The target is a Bola-like protein from Kickxellaceae.

Target sequence: MVTADEIESLIQTNIGDIHKIQIEDVSGGCGSMFNVMIVSDKFKGLMRLKQHKLVHQALGDKMKELHALTLKLYTEEQYQKTVSESAEAADKSQ

Starting minibinder: QPPGEEYTDVRFRINGYWYILIRNENKDRYKLYVAAEDFKDDDEFKRIKMSKKDLEKIYKALTQ

Predicted complex (target, then binder):
């Protein structure tokens, strides 16, 4: 059984440069399925598959306890664009 | 990787293999990759070509 705190600790330790991280257990508390969002410039310049490999390596053997892991991975620049686009959409709605 | 694009990536395990389903949210495109469960080295994921319709079904089954 894997907890959100364990996942966050491994990511902070083994990837580093974490600007933002959000983790949600979506398996009803069973610790087998998580939604994870990570903002880090460690992802900069990496192909999407390589970014996934960093997360897999960071979690190590804990990956074997997971059934599914949904990832949203951003650099700081990518994340800032997402925030700006959401703000612009909200302004237009008013 | 273009600025401003969002990706949602789902990893799942079936019968000793790891799969990564990558969705580009802005372009509504899917790519699927597979590697052996015990992979240790870089770039052991291989692309699986499937129809967008089938990849979308897999995505919905895993995220809903």
């Amino acid at each position: 059984m894997v907890t959100a705190d364990e996942i966050e600790s491994l990511i902070q330790t083994n990837i580093g440069d974490i600007h933002k991280i959000q983790i949600e257990d979506v398996s009803g508390g069973c610790g087998s399925m998580f939604n994870v969002m990570i903002v880090s410039d460690k992802f900069k310049g990496l192909m999407r598959l390589k970014q996934h490999k960093l997360v897999h390596q960071a979690l190590g053997d804990k990956m074997k306890e997971l059934h599914a892991l949904t990832l949203k991975l951003y650099t700081e620049e990518q994340y800032q664009k997402t925030v700006s686009e959401s703000a612009e959409a909200a302004d237009k709605s008013q | 990787q273009p600025p401003g694009e969002e990706y949602t990536d789902v990893r799942f395990r079936i019968n000793g293999y790891w799969y990564i389903l990558i969705r580009n949210e802005n372009k509504d495109r899917y790519k699927l990759y597979v590697a052996a469960e015990d992979f240790k080295d870089d770039d052991e994921f291989k692309r699986i070509k499937m129809s967008k319709k089938d990849l979308e079904k897999i995505y919905k089954a895993l995220t809903q």

Every structure and every effect on binding described here is computed, not measured.

## Design 1

Q: Binder P2 grazes target Q78, while binder D9 forms a salt bridge with target R48, hydrogen-bonds to H52 and pairs backbones with L71. Are P2K and D9N together expected to enhance or reduce affinity?

A: They are expected to reduce it, so the starting binder remains the reference, the best design so far. No reliable bound structure emerges; losing the charge facing target R48 may contribute.

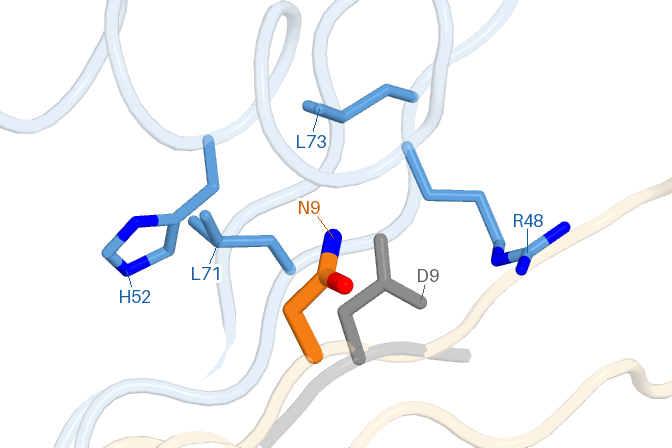
D9N near target R48, H52, L71 and L73, with the old side chain gray, the new one orange and target residues blue. The close-ups each come from a single predicted structure, whose polar contacts are dashed; the text goes by what most predictions agree on, which may be fewer bonds.

## Design 2

Q: Binder T8 rests against target K72, and binder R13 hydrogen-bonds to target K64's backbone. Suppose T8H and R13I are present. Is this a poorer binder?

A: Yes, it is predicted to be poorer. Its placement is uncertain, so contacts cannot show which mutation matters.

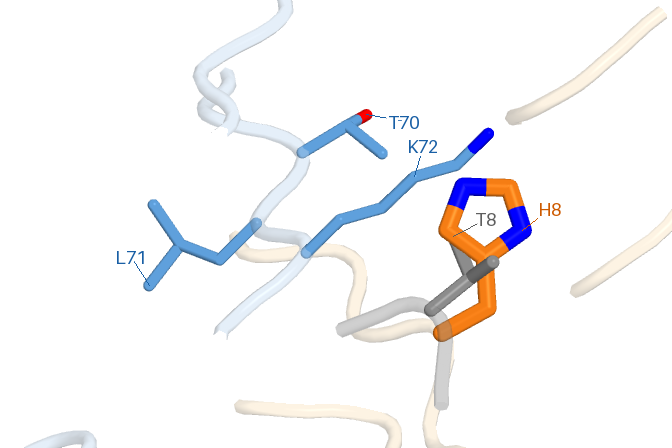
T8H beside target T70, L71 and K72.

## Design 3

Q: In a binder loop, F39 lies against target H56 and D41 grazes target K53. Relative to the reference, does the F39L, D41I design bind tighter or looser?

A: Neither; predicted affinity roughly matches the reference, which stays. Binder L39 meets target K64 and binder I41 covers target K53 and H56, so one contact may replace another.

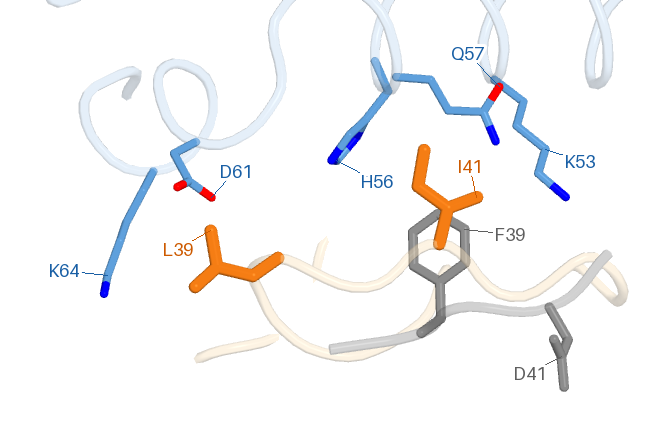
D41I and F39L, old binder overlaid on the new pose, with target K53, H56, Q57, D61 and K64.

## Design 4

Q: Binder E6 hydrogen-bonds to target T82, and binder Y33 leans on target L49. Would E6A with Y33F strengthen the grip?

A: No, modelled binding stays roughly where it is, and neither is kept. Binder A6 loses the hydrogen bond, while F33 still meets target L49, suggesting the tyrosine hydroxyl is dispensable.

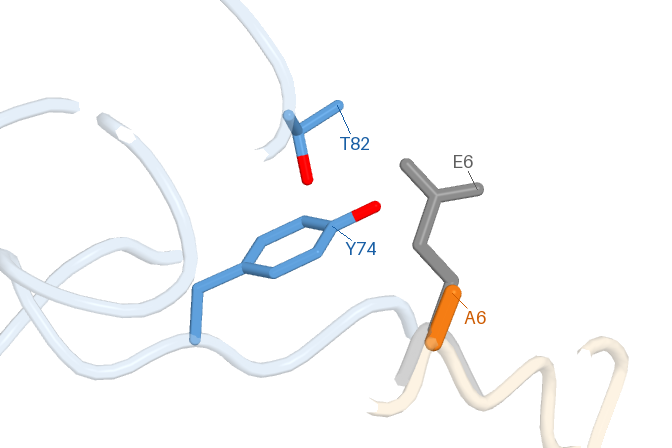
E6A with target Y74 and T82.

## Design 5

Q: Binder D9 engages target R48, H52 and L71, and binder D43 forms a salt bridge with target K50. How would you characterise the effect of D9P with D43A?

A: Unfavourable: predicted binding suffers, with no dependable bound arrangement. Both acidic groups disappear, and proline lacks a backbone NH, which could disrupt strand pairing.

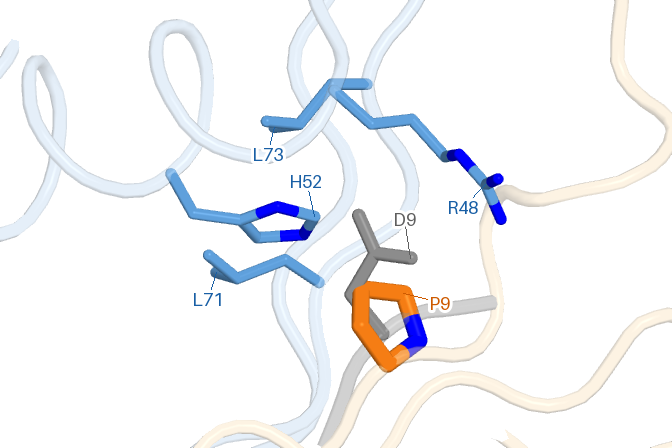
D9P near target R48, H52, L71 and L73.

## Design 6

Q: On the binder's first strand, R11 touches target H56 and M63, hydrogen-bonding to the former; binder K40 grazes target K53. Are R11A and K40T expected to enhance or reduce affinity?

A: They are expected to enhance it, and this becomes the reference. Binder A11 retains backbone pairing with target L69, the backbone of T40 bonds to target K53, and binder W18 gains target H56. Removing positive charges near this basic surface may help.

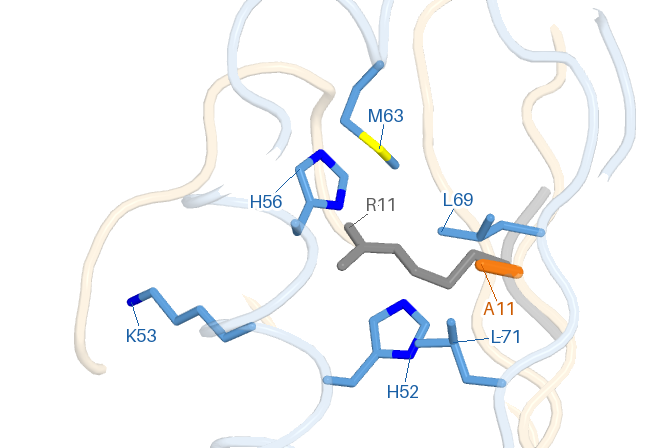
R11A among target H52, K53, H56, M63, L69 and L71.

## Design 7

Q: Binder V10 skims target L69 and T70, binder E37 skims target H56, and binder D42 pairs with target K50. Suppose V10A, E37Y and D42R are present. Is this a poorer binder?

A: Yes, a poorer one by prediction. Binder A10 remains marginal, and neither Y37 nor R42 holds a contact. The salt bridge is gone, and the target's lysines probably repel arginine.

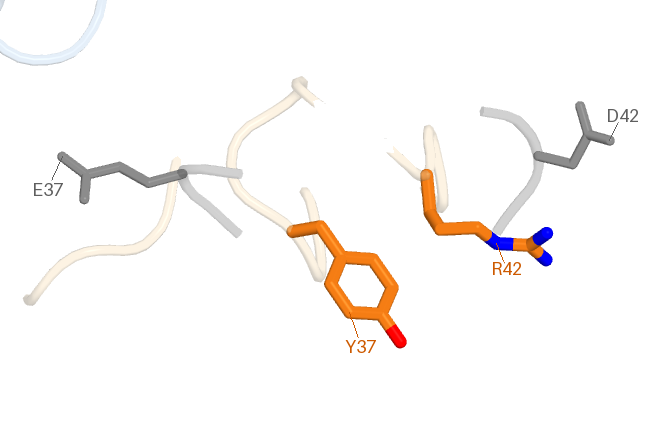
D42R and E37Y, old binder overlaid on the new pose, with no target residue near enough to draw.

## Design 8

Q: Binder W18 contacts target H56, M63 and L66, binder F39 covers target K53 and H56, and binder D42 pairs with target K50. Relative to the reference, does the W18S, F39W, D42E design bind tighter or looser?

A: Far tighter, as modelled, making it the new reference. Binder S18 loses contact, but W39 still covers target K53 and H56. Binder E42 forms salt bridges with both target K50 and K53 and lies against L49. Longer reach and a broader ring plausibly help, though no mutation is isolated.

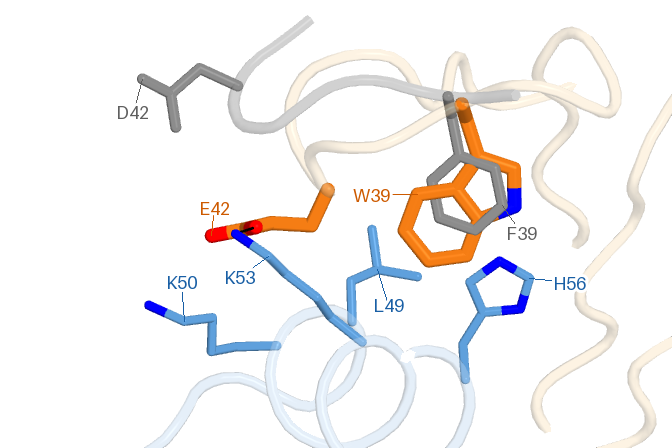
D42E and F39W, old binder overlaid on the new pose, with target L49, K50, K53 and H56.

## Design 9

Q: Binder Q1 has no stable partner, E6 bonds to target Y74, E25 grazes target K72, and E42 bridges target K50 and K53. Would Q1I, E6D, E25D and E42D strengthen the grip?

A: No, they weaken the predicted grip. Binder I1 stays free, and D6 and D25 gain salt bridges to target K72. The shorter D42 loses target K53, which may outweigh those gains.

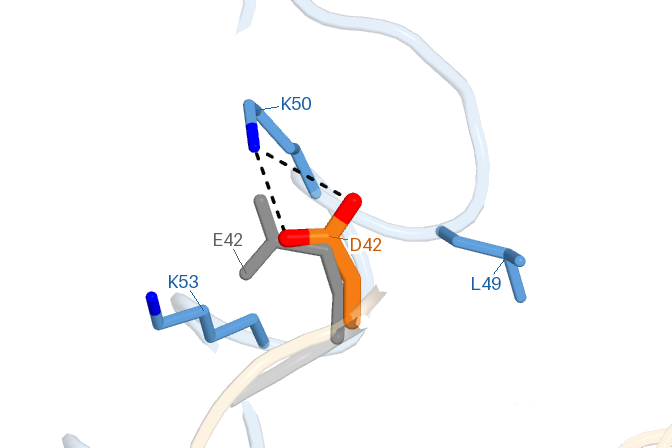
E42D beside target L49, K50 and K53.

## Design 10

Q: Binder F12 rests on target A68, and binder E25 brushes target K72. How would you characterise F12W with E25Y?

A: Unfavourable: computed binding suffers. Binder W12 still meets target A68, while Y25 has no lasting contact. These contacts do not clearly explain the decline.

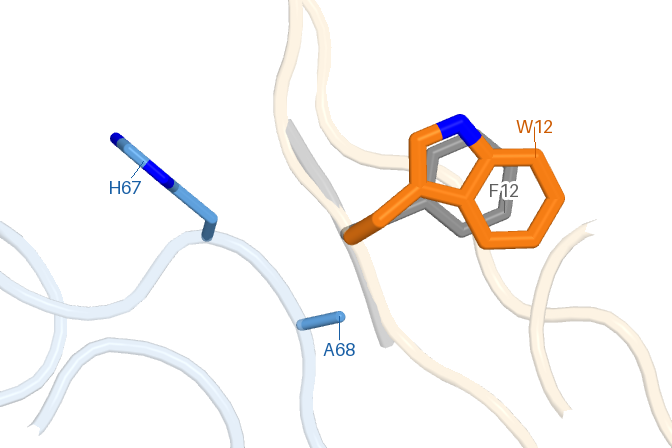
F12W beside target H67 and A68.

## Design 11

Q: Binder loop residue E6 hydrogen-bonds to target Y74, while Y59, in the binder's helix, has no stable target partner. Are E6I and Y59F expected to enhance or reduce affinity?

A: They are expected to enhance it, and both join the reference. Binder I6 settles against target T82, F59 remains unengaged, and binder R13 gains backbone pairing with target H67. A sizeable nonpolar group at position 6 may offer packing that alanine and aspartate cannot.

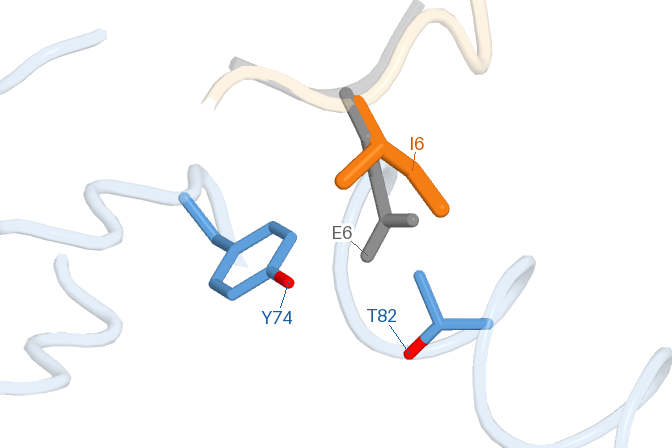
E6I with target Y74 and T82.

## Design 12

Q: Binder R29, on the third strand, and K57, in the helix, hold no target contacts. Suppose R29E and K57R are present. Is this a poorer binder?

A: No, it is predicted to be about as good, and the reference stands. Neither new residue engages the target, which probably explains this.

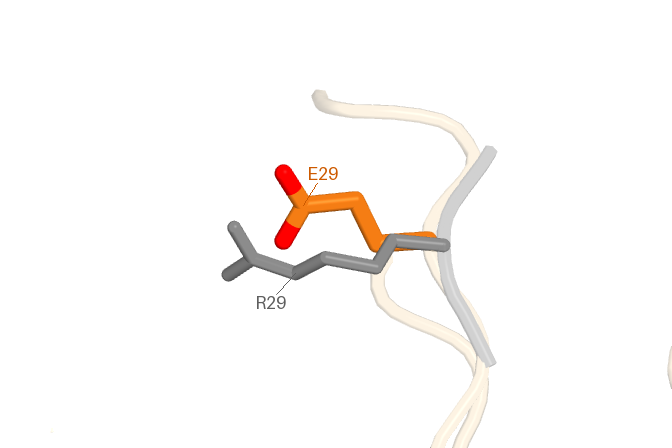
R29E, with no target residue near enough to draw.

## Design 13

Q: Binder E5 (loop), Y19 and R23 (second strand) and I58 (helix) all lack stable target contacts. Relative to the reference, does the E5D, Y19W, R23H, I58M design bind tighter or looser?

A: Tighter by prediction, and all four carry forward. Of these, only D5 gains a contact, a backbone hydrogen bond to target Q78. Binder R13 meanwhile loses its bond to target L66, so contacts explain little here.

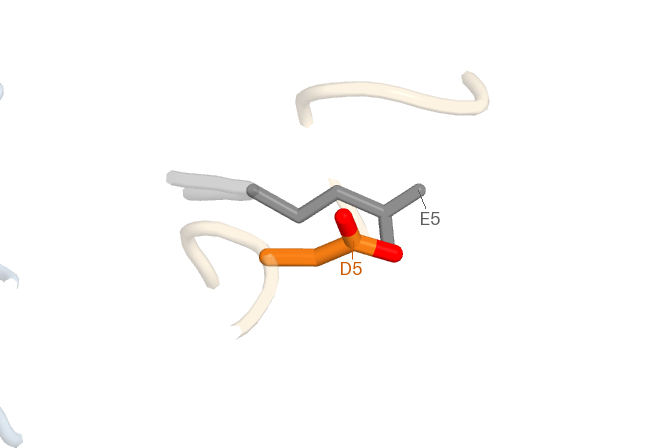
E5D, with no target residue within drawing range.

## Design 14

Q: Binder Q1 and T63 graze target E77 and T70 respectively, and binder D9 engages target R48, H52 and L71. Would Q1M, D9L and T63A strengthen the grip?

A: No, the modelled grip weakens. Binder M1 is free and A63 stays marginal. Binder L9 keeps backbone pairing with target L71 but loses the R48 salt bridge and H52 hydrogen bond. Together with the D9N and D9P designs, this suggests the carboxylate matters.

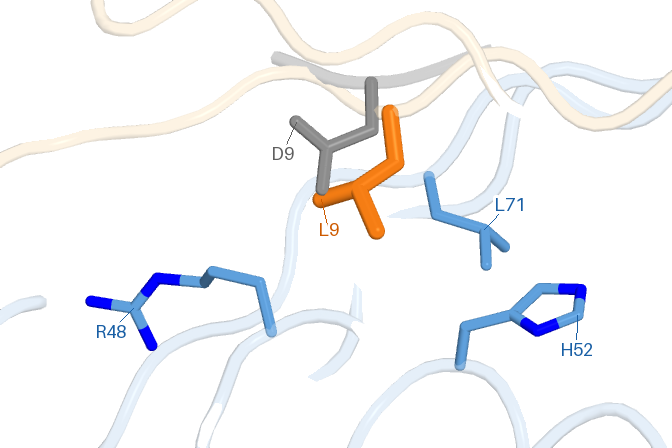
D9L near target R48, H52 and L71.

## Design 15

Q: Binder I22, on the second strand, presses against target R48, and binder L62 brushes target M33. How would you characterise I22G with L62I?

A: Strongly unfavourable: predicted binding suffers greatly. Both positions lose contact, and binder I20 and D41 let go of target L49 and K53 respectively. Glycine removes a packing surface and may loosen the sheet.

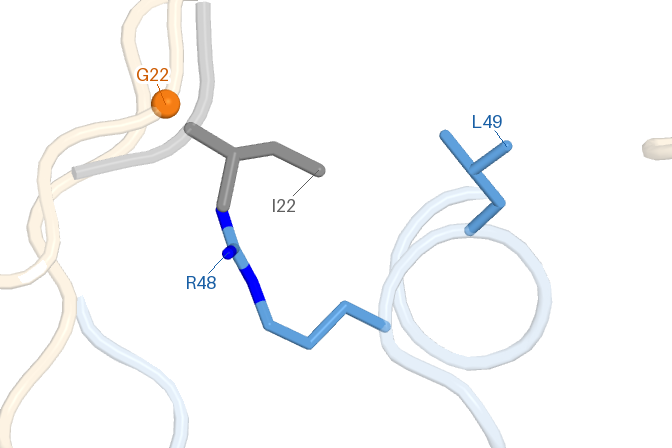
I22G with target R48 and L49.

## Design 16

Q: Binder T8 touches target K72, binder Y33 leans on target L49, and binder T63 skims target T70. Are T8W, Y33L and T63Y expected to enhance or reduce affinity?

A: They are expected to reduce it sharply. Each new residue meets the same partner, but binder I20 again loses target L49, and binder D41 its salt bridge to target K53. Added bulk, or losing the ring at position 33, may shift the fit.

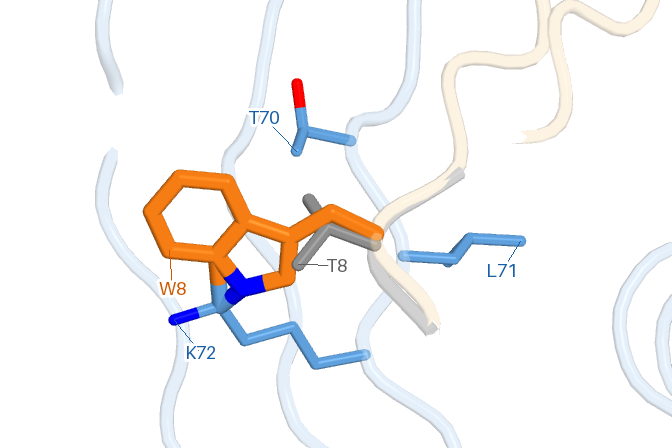
T8W beside target T70, L71 and K72.

## What this target wants

Design 13 is the best overall, with a confidently modelled interface and far better predicted binding than the start. It carries E5D, E6I, R11A, W18S, Y19W, R23H, F39W, K40T, D42E, I58M and Y59F.

Final sequence: QPPGDIYTDVAFRINGYSWILIHNENKDRYKLYVAAEDWTDEDEFKRIKMSKKDLEKMFKALTQ

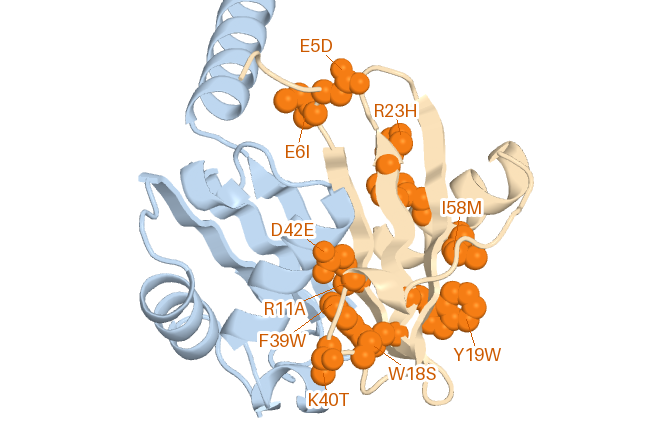
The whole final complex, target pale blue and binder pale orange, with side chains that differ from the start as orange spheres.

The predictions favour a binder strand whose positions 9, 11 and 13 pair backbones with target L71, L69 and H67. Aspartate suits position 9, facing target R48 and H52, and alanine suffices at 11.

Against the target's basic helix, they favour acidic and aromatic loop residues: glutamate at 42 to reach target K50 and K53, and tryptophan at 39 over target K53 and H56. Binder I20, I22 and an aromatic ring at 33 supply packing around target R48, L49 and H52, while binder I6 meets target Y74 and T82.

Because the mutations come in groups, these preferences are inferences. The predictions argue against removing the acid at binder position 9, shortening the side chain or reversing the charge at 42, placing glycine at 22, and putting bulky rings at 8.